# Substitutions in a minibinder against an Activator of Hsp90 ATPase homologue 1/2-like protein

The target was the Activator of Hsp90 ATPase homologue 1/2-like C-terminal domain-containing protein from Candidatus Curtissbacteria.

Target sequence: MKTIKQQVFINATPREVYEAYVDAKKHAVFTGANVKFEAKAGGKFDIWDGELIGENVKLVPGKKIVQKWRANDWPEGHYSDLKIELFGEGDGRRPGGRSGSEGTKLKLTQENVPDDKAEDIDSGWHEYYWEPMKEYFKKGATG

Starting binder sequence: QRSRRRLARLSIKERPEIFEFARERFREQFGEDFEDDPELYELFQFFLAAFMRRLLRRLRRQQ

Predicted complex (target, then binder):
């Protein structure tokens, strides 16, 4: 079993990032997936018609998302333990961007990932989630 | 500056069945008449780009 750890800057506030993840319609837009998502402790989720499934363990608006999470090609009944933590962060790449509320430092920790799946899951977070989410916040989500 | 990453849009023009898949999945999420709603149609464009990005990535991984 492997642990995946990521730190990523997202060009939106922690609340905006949180809402994009837990709102089924926003989640669908930036991923290009069908999404079912019950945004409560014990609520289930289903992404890409059963490809990614699991259950919300703890949801703290704008701060934390904890899930039991698996892909459909994992061993039967095997779940990883996913934690996403969101912190307000200034965009240090912009002159004068010092207020700390212009962006989010996203910290991902995912434990109990099958050894032979970990590389694909790690890269998949960036490709299917963080990069599309950044594009989503650049082009039209700010209305 | 033309990006080969725009290949997904060219594939849509050449592969209408893939576009129809994306439309149907979007309808399941947002409703039947999204094409008549300018705001929903803009969301569909984001959705479609993301859908095609995933498809393109899966094709590259097959190699």
């Amino acid at each position: 079993m492997k642990t995946i750890k990521q730190q990523v800057f997202i060009n939106a506030t922690p609340r905006e990032v949180y809402e994009a993840y837990v709102d089924a319609k926003k989640h669908a837009v930036f991923t290009g997936a069908n999404v079912k998502f019950e945004a409560k402790a014990g609520g289930k989720f289903d992404i890409w018609d059963g490809e990614l499934i699991g259950e919300n363990v703890k949801l703290v608006p704008g701060k934390k998302i904890v899930q039991k999470w698996r892909a459909n090609d994992w061993p039967e009944g095997h779940y990883s333990d996913l934690k996403i933590e969101l912190f307000g962060e200034g965009d240090g790449r912009r002159p004068g961007g010092r207020s700390g509320s212009e962006g989010t430092k996203l910290k991902l920790t995912q434990e109990n990932v099958p050894d032979d799946k970990a590389e694909d899951i790690d890269s998949g977070w960036h490709e299917y989630y963080w990069e599309p989410m950044k594009e989503y916040f650049k082009k039209g989500a700010t209305g | 500056q033309r990006s080969r990453r725009r290949l997904a849009r060219l594939s849509i023009k050449e592969r209408p069945e893939i576009f129809e898949f994306a439309r149907e999945r979007f309808r399941e999420q947002f409703g039947e008449d999204f094409e008549d709603d300018p705001e929903l149609y803009e969301l569909f464009q984001f959705f479609l780009a993301a859908f095609m990005r995933r498809l393109l990535r899966r094709l590259r991984r097959q190699q």

All structures and binding outcomes below were computed, not measured.

## R25Y + F30Y + L43V

R25Y + F30Y + L43V rendered the binder much less potent in prediction than the starting design, the initial reference. Binder R25 had formed a salt bridge with target D49, which tyrosine cannot replace. Binder F30 and L43 had both packed on target V29, so an added hydroxyl and a shorter side chain may have disturbed that nonpolar contact. No reliable pose emerged.

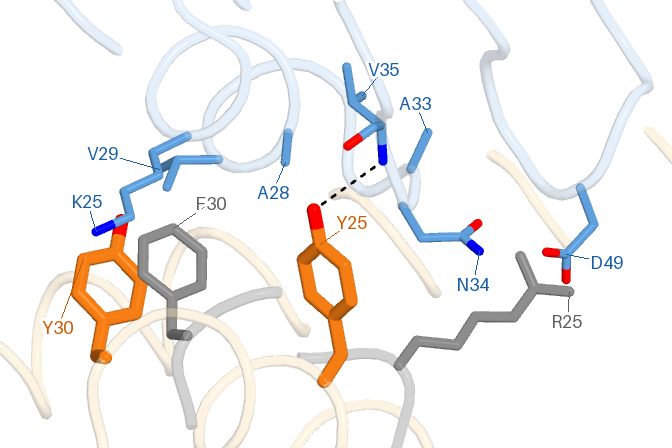
R25Y and F30Y near target K25, V29, N34 and D49, with old side chains gray, new ones orange and target residues blue. Here and below, any dashes link polar atoms that lie close in one sampled model; only those that persist from model to model count as bonds in the text.

## F30W + F47V + A50N + R60H

Applying F30W + F47V + A50N + R60H yielded a far looser predicted binder. Binder F47 had covered target A28, V29, G32 and A33, a patch that valine probably could not span. Bulkier residues also replaced binder F30, beside target K25 and V29, and binder A50, against target T31. Binder R60 had made no stable contact. The complex was too uncertain to apportion the loss.

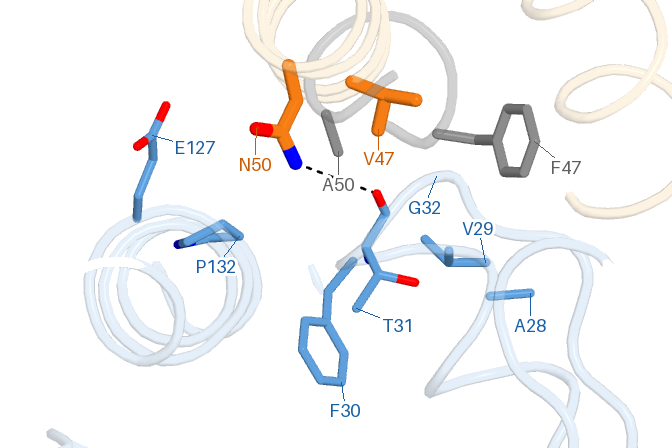
F47V and A50N beside target A28, V29, T31 and G32.

## E28Q + Q29W + F47S

The predicted outcome of E28Q + Q29W + F47S was a loss of affinity. E28Q removed a like charge near target D49, in principle a benefit. However, binder Q29 had hydrogen-bonded to the backbone of target V35, and serine offered little of binder F47's nonpolar surface. The new contacts could not be reliably modelled.

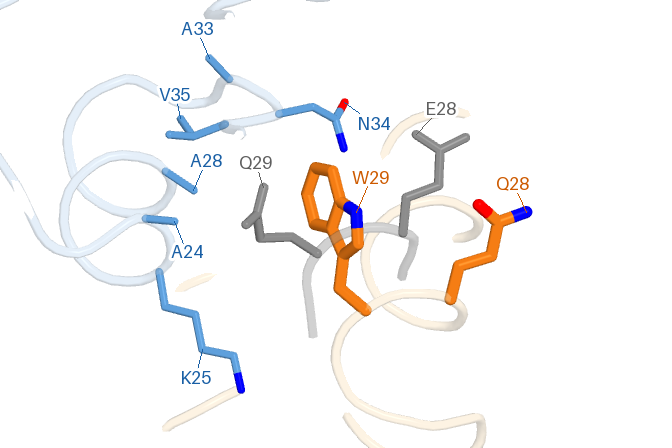
Q29W and E28Q, overlaid on the reference pose, near target A28, N34 and V35.

## E28K + F30H + L43M + R54H

With E28K + F30H + L43M + R54H, predicted affinity fell sharply, and no dependable pose remained. Lysine could in principle complement target D49, but both binder F30 and L43 were again altered beside target V29. Binder R54 had packed on target W48 and Y128 and paired with target E51. No individual effect could be separated.

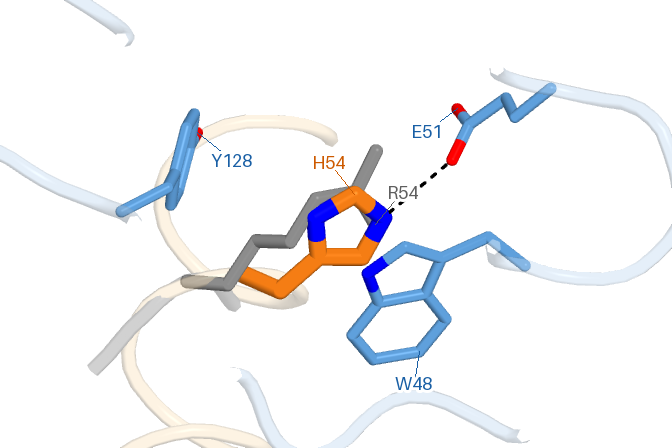
R54H with target W48, E51 and Y128.

## E28L + Q29V + F47M + A50Q

For predicted binding, E28L + Q29V + F47M + A50Q was strongly detrimental. The binder lost its acid near target D49, the amide that reached target V35, and the flat ring over target V29 and G32. Glutamine may also have crowded target T31, although the pose was too uncertain to show this.

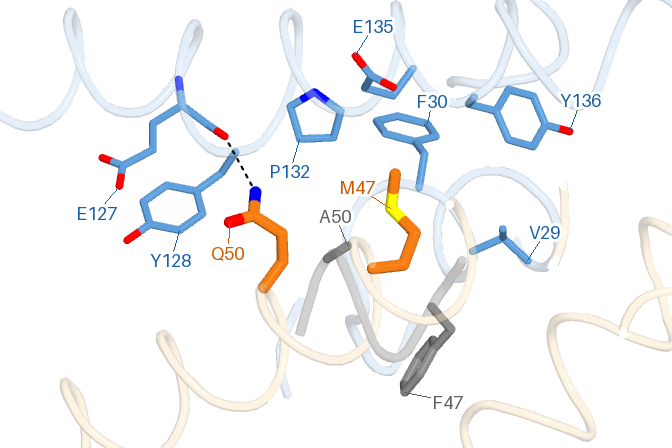
F47M and A50Q near target V29, F30, Y128 and P132.

## Q29M + E42T + R60E

Q29M + E42T + R60E made the binder more potent in prediction. Binder M29 gave up glutamine's hydrogen bond to target V35 and packed on target A28 and N34, suggesting that a flexible nonpolar chain suited this site. Binder positions 42 and 60 made no stable contact before or after, though indirect contributions remained possible. This design became the reference.

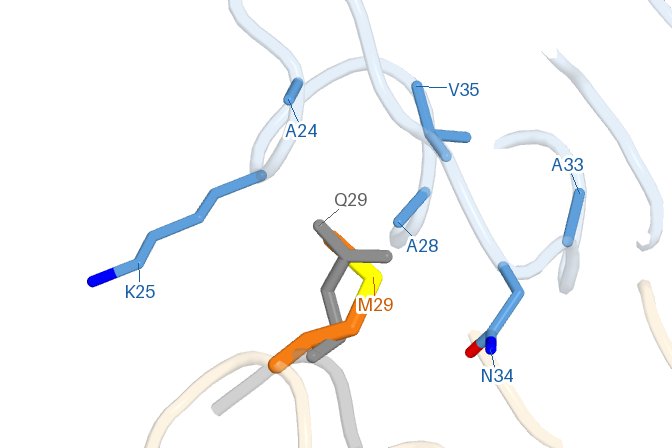
Q29M beside target A28, N34 and V35.

## R53K + R54I + R58Y

R53K + R54I + R58Y yielded a much looser modelled binder, with no trustworthy pose. Binder R54 and R58 had both formed salt bridges with target E51, whereas binder R53 had only grazed target E127 and P132. Isoleucine and tyrosine removed both charges, plausibly leaving target E51 without a suitable partner.

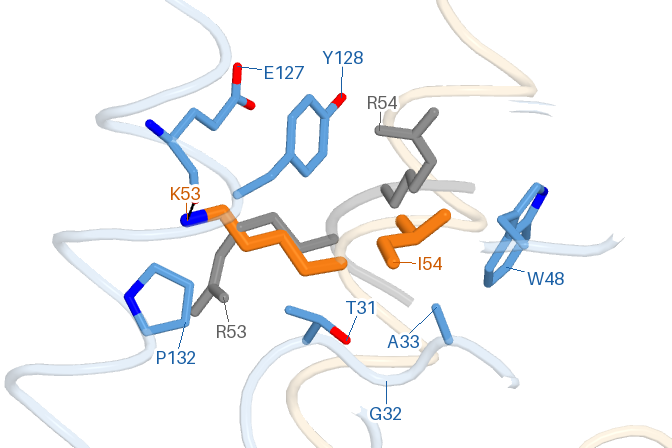
R54I and R53K near target W48, E127, Y128 and P132.

## F51H + R57F + R61Y

For F51H + R57F + R61Y, the prediction was a large loss of affinity. Binder R57 had packed on target Y128 and paired with target E127, and binder R61 had paired with target D120. Aromatic replacements probably suited this acidic region poorly. Binder F51 had only brushed target T31, G32 and W48, and the variant could not be placed reliably.

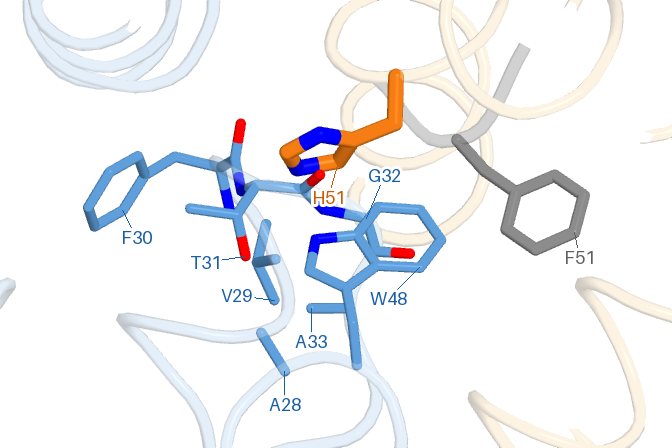
F51H, overlaid on the reference pose, near target T31, G32 and W48.

## F46I + A50S

With F46I + A50S, predicted affinity increased. Binder I46 retained phenylalanine's packing on target Y136 and K139 and also reached target V29. Binder S50 stayed against target T31 and added a hydrogen bond to the backbone of target F30, apparently supplying a donor with little extra bulk. Binder M29 also gained a backbone hydrogen bond to target K25. Neither substitution was tested alone, and both entered the reference.

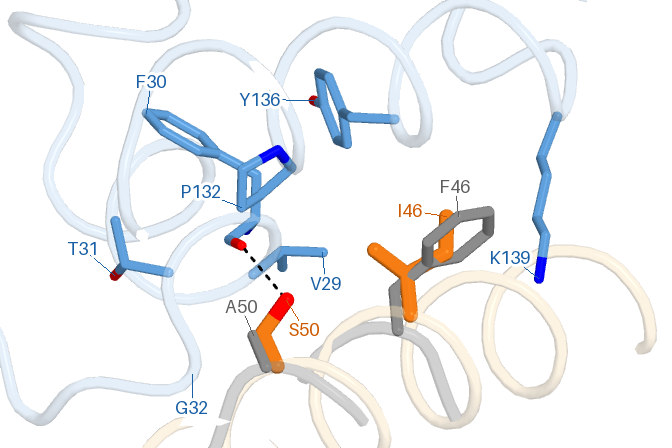
F46I and A50S with target V29, F30, T31, Y136 and K139.

## M29I + R54H

As far as predicted binding went, M29I + R54H was neutral. Binder I29 packed on target K25 but lost methionine's backbone hydrogen bond there and its contact with target A28. Binder H54 kept target W48 and hydrogen-bonded to target E51 in place of the salt bridge. It no longer touched target Y128, which binder R53 now contacted, and binder R57 lost its salt bridge with target E127. Gains and losses may have cancelled, and the reference was retained.

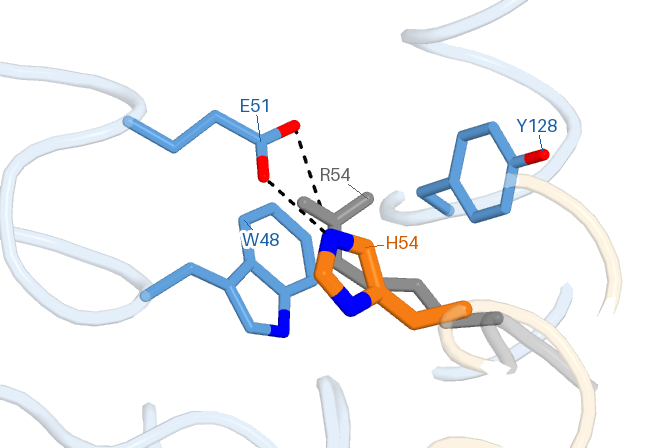
R54H among target W48, E51 and Y128.

## E39L + F47K

E39L + F47K left the binder far less potent in prediction, without a credible pose. Binder E39 had no stable contact, making F47K the likelier cause. Lysine would put a charge on the uncharged patch of target A28, V29 and G32, where binder F47 had packed and made a backbone hydrogen bond with target V29.

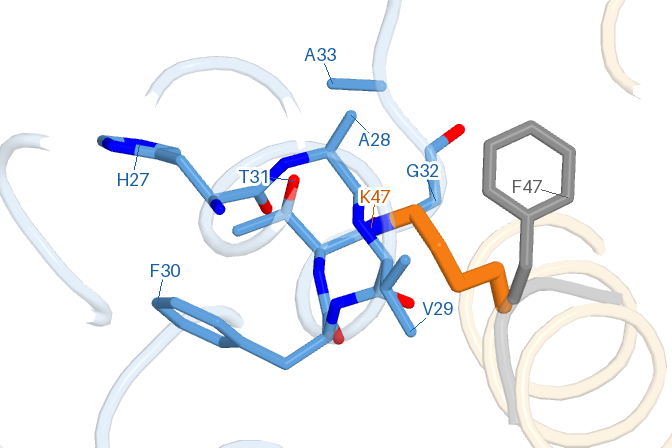
F47K, overlaid on the reference pose, beside target A28, V29 and G32.

## F47N + F51Q + R54T

Introducing F47N + F51Q + R54T gave a far weaker predicted binder that could not be positioned reliably. Polar amides replaced both binder rings near target G32. Threonine was probably too short to reproduce binder R54's contacts with target W48, E51 and Y128.

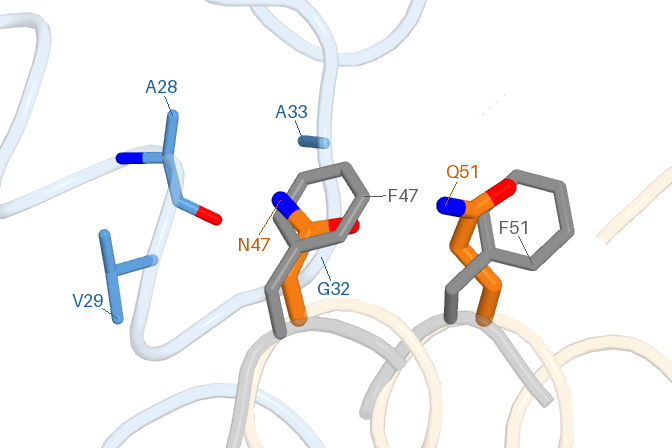
F47N and F51Q, overlaid on the reference pose, near target A28, V29, G32 and A33.

## F47L + F51I + R57H + R58K

The computed result of F47L + F51I + R57H + R58K was a large loss of affinity. Binder L47 still packed on target V29 and G32 but lost target A28 and the backbone hydrogen bond to target V29. Binder H57 hydrogen-bonded to target E127 and Y128 without arginine's salt bridge, and binder K58 only grazed its former partner, target E51. Packing of binder I51 on target G32, and new hydrogen bonds from binder R25 to the backbone of target G32 and A33, apparently did not compensate.

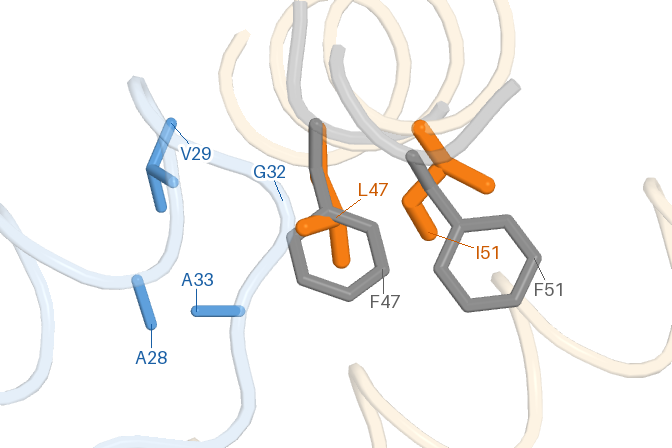
F47L and F51I against target A28, V29, G32 and A33.

## I46M + S50D + R54S

With I46M + S50D + R54S, expected affinity dropped steeply, and the pose became uncertain. Aspartate could not donate binder S50's hydrogen bond to the backbone of target F30. Serine at binder position 54 probably fell short of target W48 and E51, while methionine changed the shape presented to target V29, Y136 and K139.

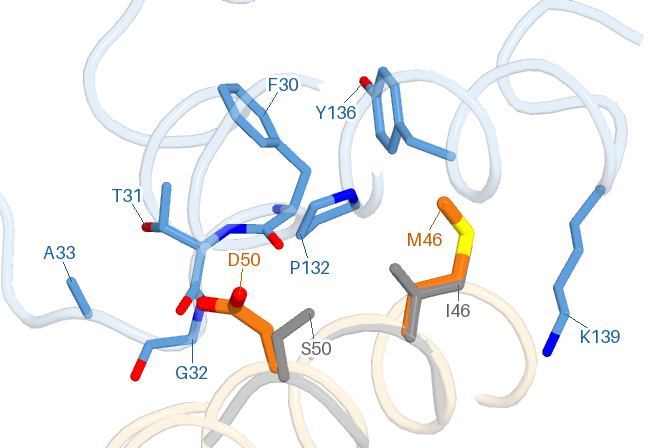
I46M and S50D, overlaid on the reference pose, near target F30, T31, Y136 and K139.

## R25Q + D33G + Q45E + R54H

For modelled binding, R25Q + D33G + Q45E + R54H was beneficial. Binder H54 again packed on target W48 and hydrogen-bonded to target E51. Binder R25 had no stable contact in the reference, and glutamine only skimmed target G32, A33 and N34. Binder G33, in a loop, and binder E45 made no lasting contact. These contacts did not explain the gain, particularly as R54H had also appeared in a neutral design. All four substitutions entered the reference.

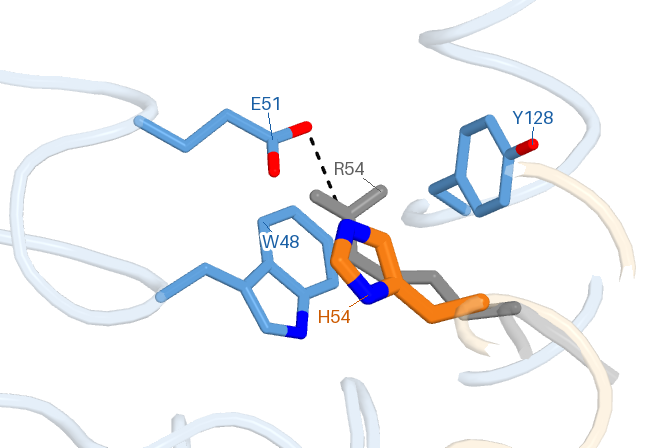
R54H next to target W48, E51 and Y128.

## F47L + F51W

F47L + F51W rendered the binder much less potent in prediction, with no dependable pose. Leucine had earlier covered less of the target A28, V29 and G32 patch than binder F47 did. Tryptophan may also have been too large where binder F51 lay lightly against target T31 and G32.

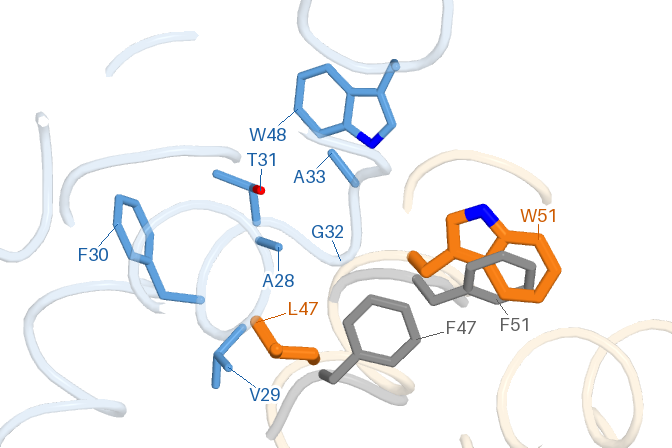
F47L and F51W, overlaid on the reference pose, near target V29, T31, G32 and W48.

## R4D + R5E + K13E + R58K

R4D + R5E + K13E + R58K yielded a binder predicted to be about equivalent to the reference. The charge reversals lay in the binder's first helix and made no stable target contact. Binder K58 formed a salt bridge with target E51 that arginine lacked in this reference, but this brought no evident net benefit. The substitutions were not retained.

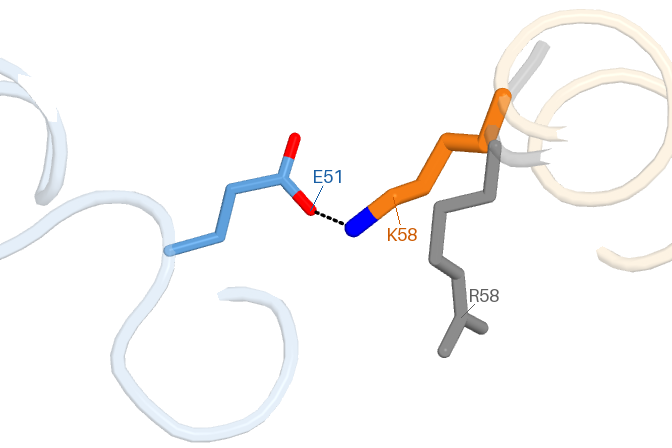
R58K with target E51.

## Final design and target preferences

The best design carried R25Q + Q29M + D33G + E42T + Q45E + F46I + A50S + R54H + R60E and was predicted, with a confidently modelled interface, to bind far better than the starting design.

Final binder sequence: QRSRRRLARLSIKERPEIFEFAREQFREMFGEGFEDDPELYTLFEIFLASFMRHLLRRLERQQ

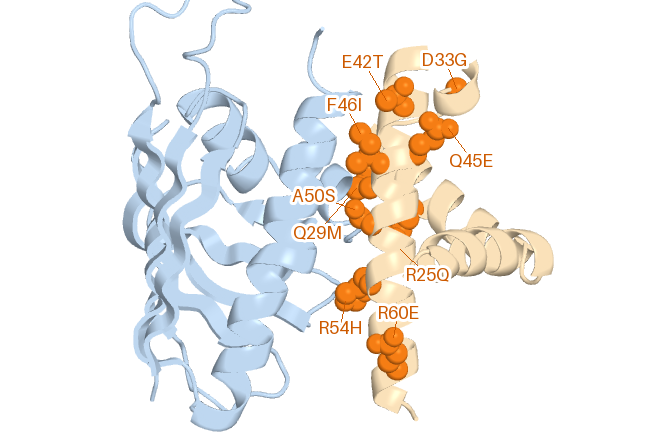
The final complex, with the target pale blue, the binder pale orange and side chains that differ from the start as orange spheres.

Because substitutions were always grouped, preferences at single positions remained inferences. The predictions favored a nonpolar cluster of binder F30, L43, I46 and F47 around target V29, extending to target Y136 and K139 and flanked by binder M29 on target A28 and binder T42 on target K139. They also favored a small hydrogen-bond donor at binder position 50, facing the backbone of target F30. At binder position 54, histidine or arginine could both pack on target W48 and engage target E51, while binder R53 and R57 covered target Y128.

The predictions disfavored every design that replaced binder F30, L43, F47, F51 or R57, although F51 made little contact itself. They also argued against asparagine, glutamine or aspartate at binder position 50, and isoleucine, threonine or serine at position 54. Above all, they favored keeping binder F47's aromatic ring over target A28, V29 and G32.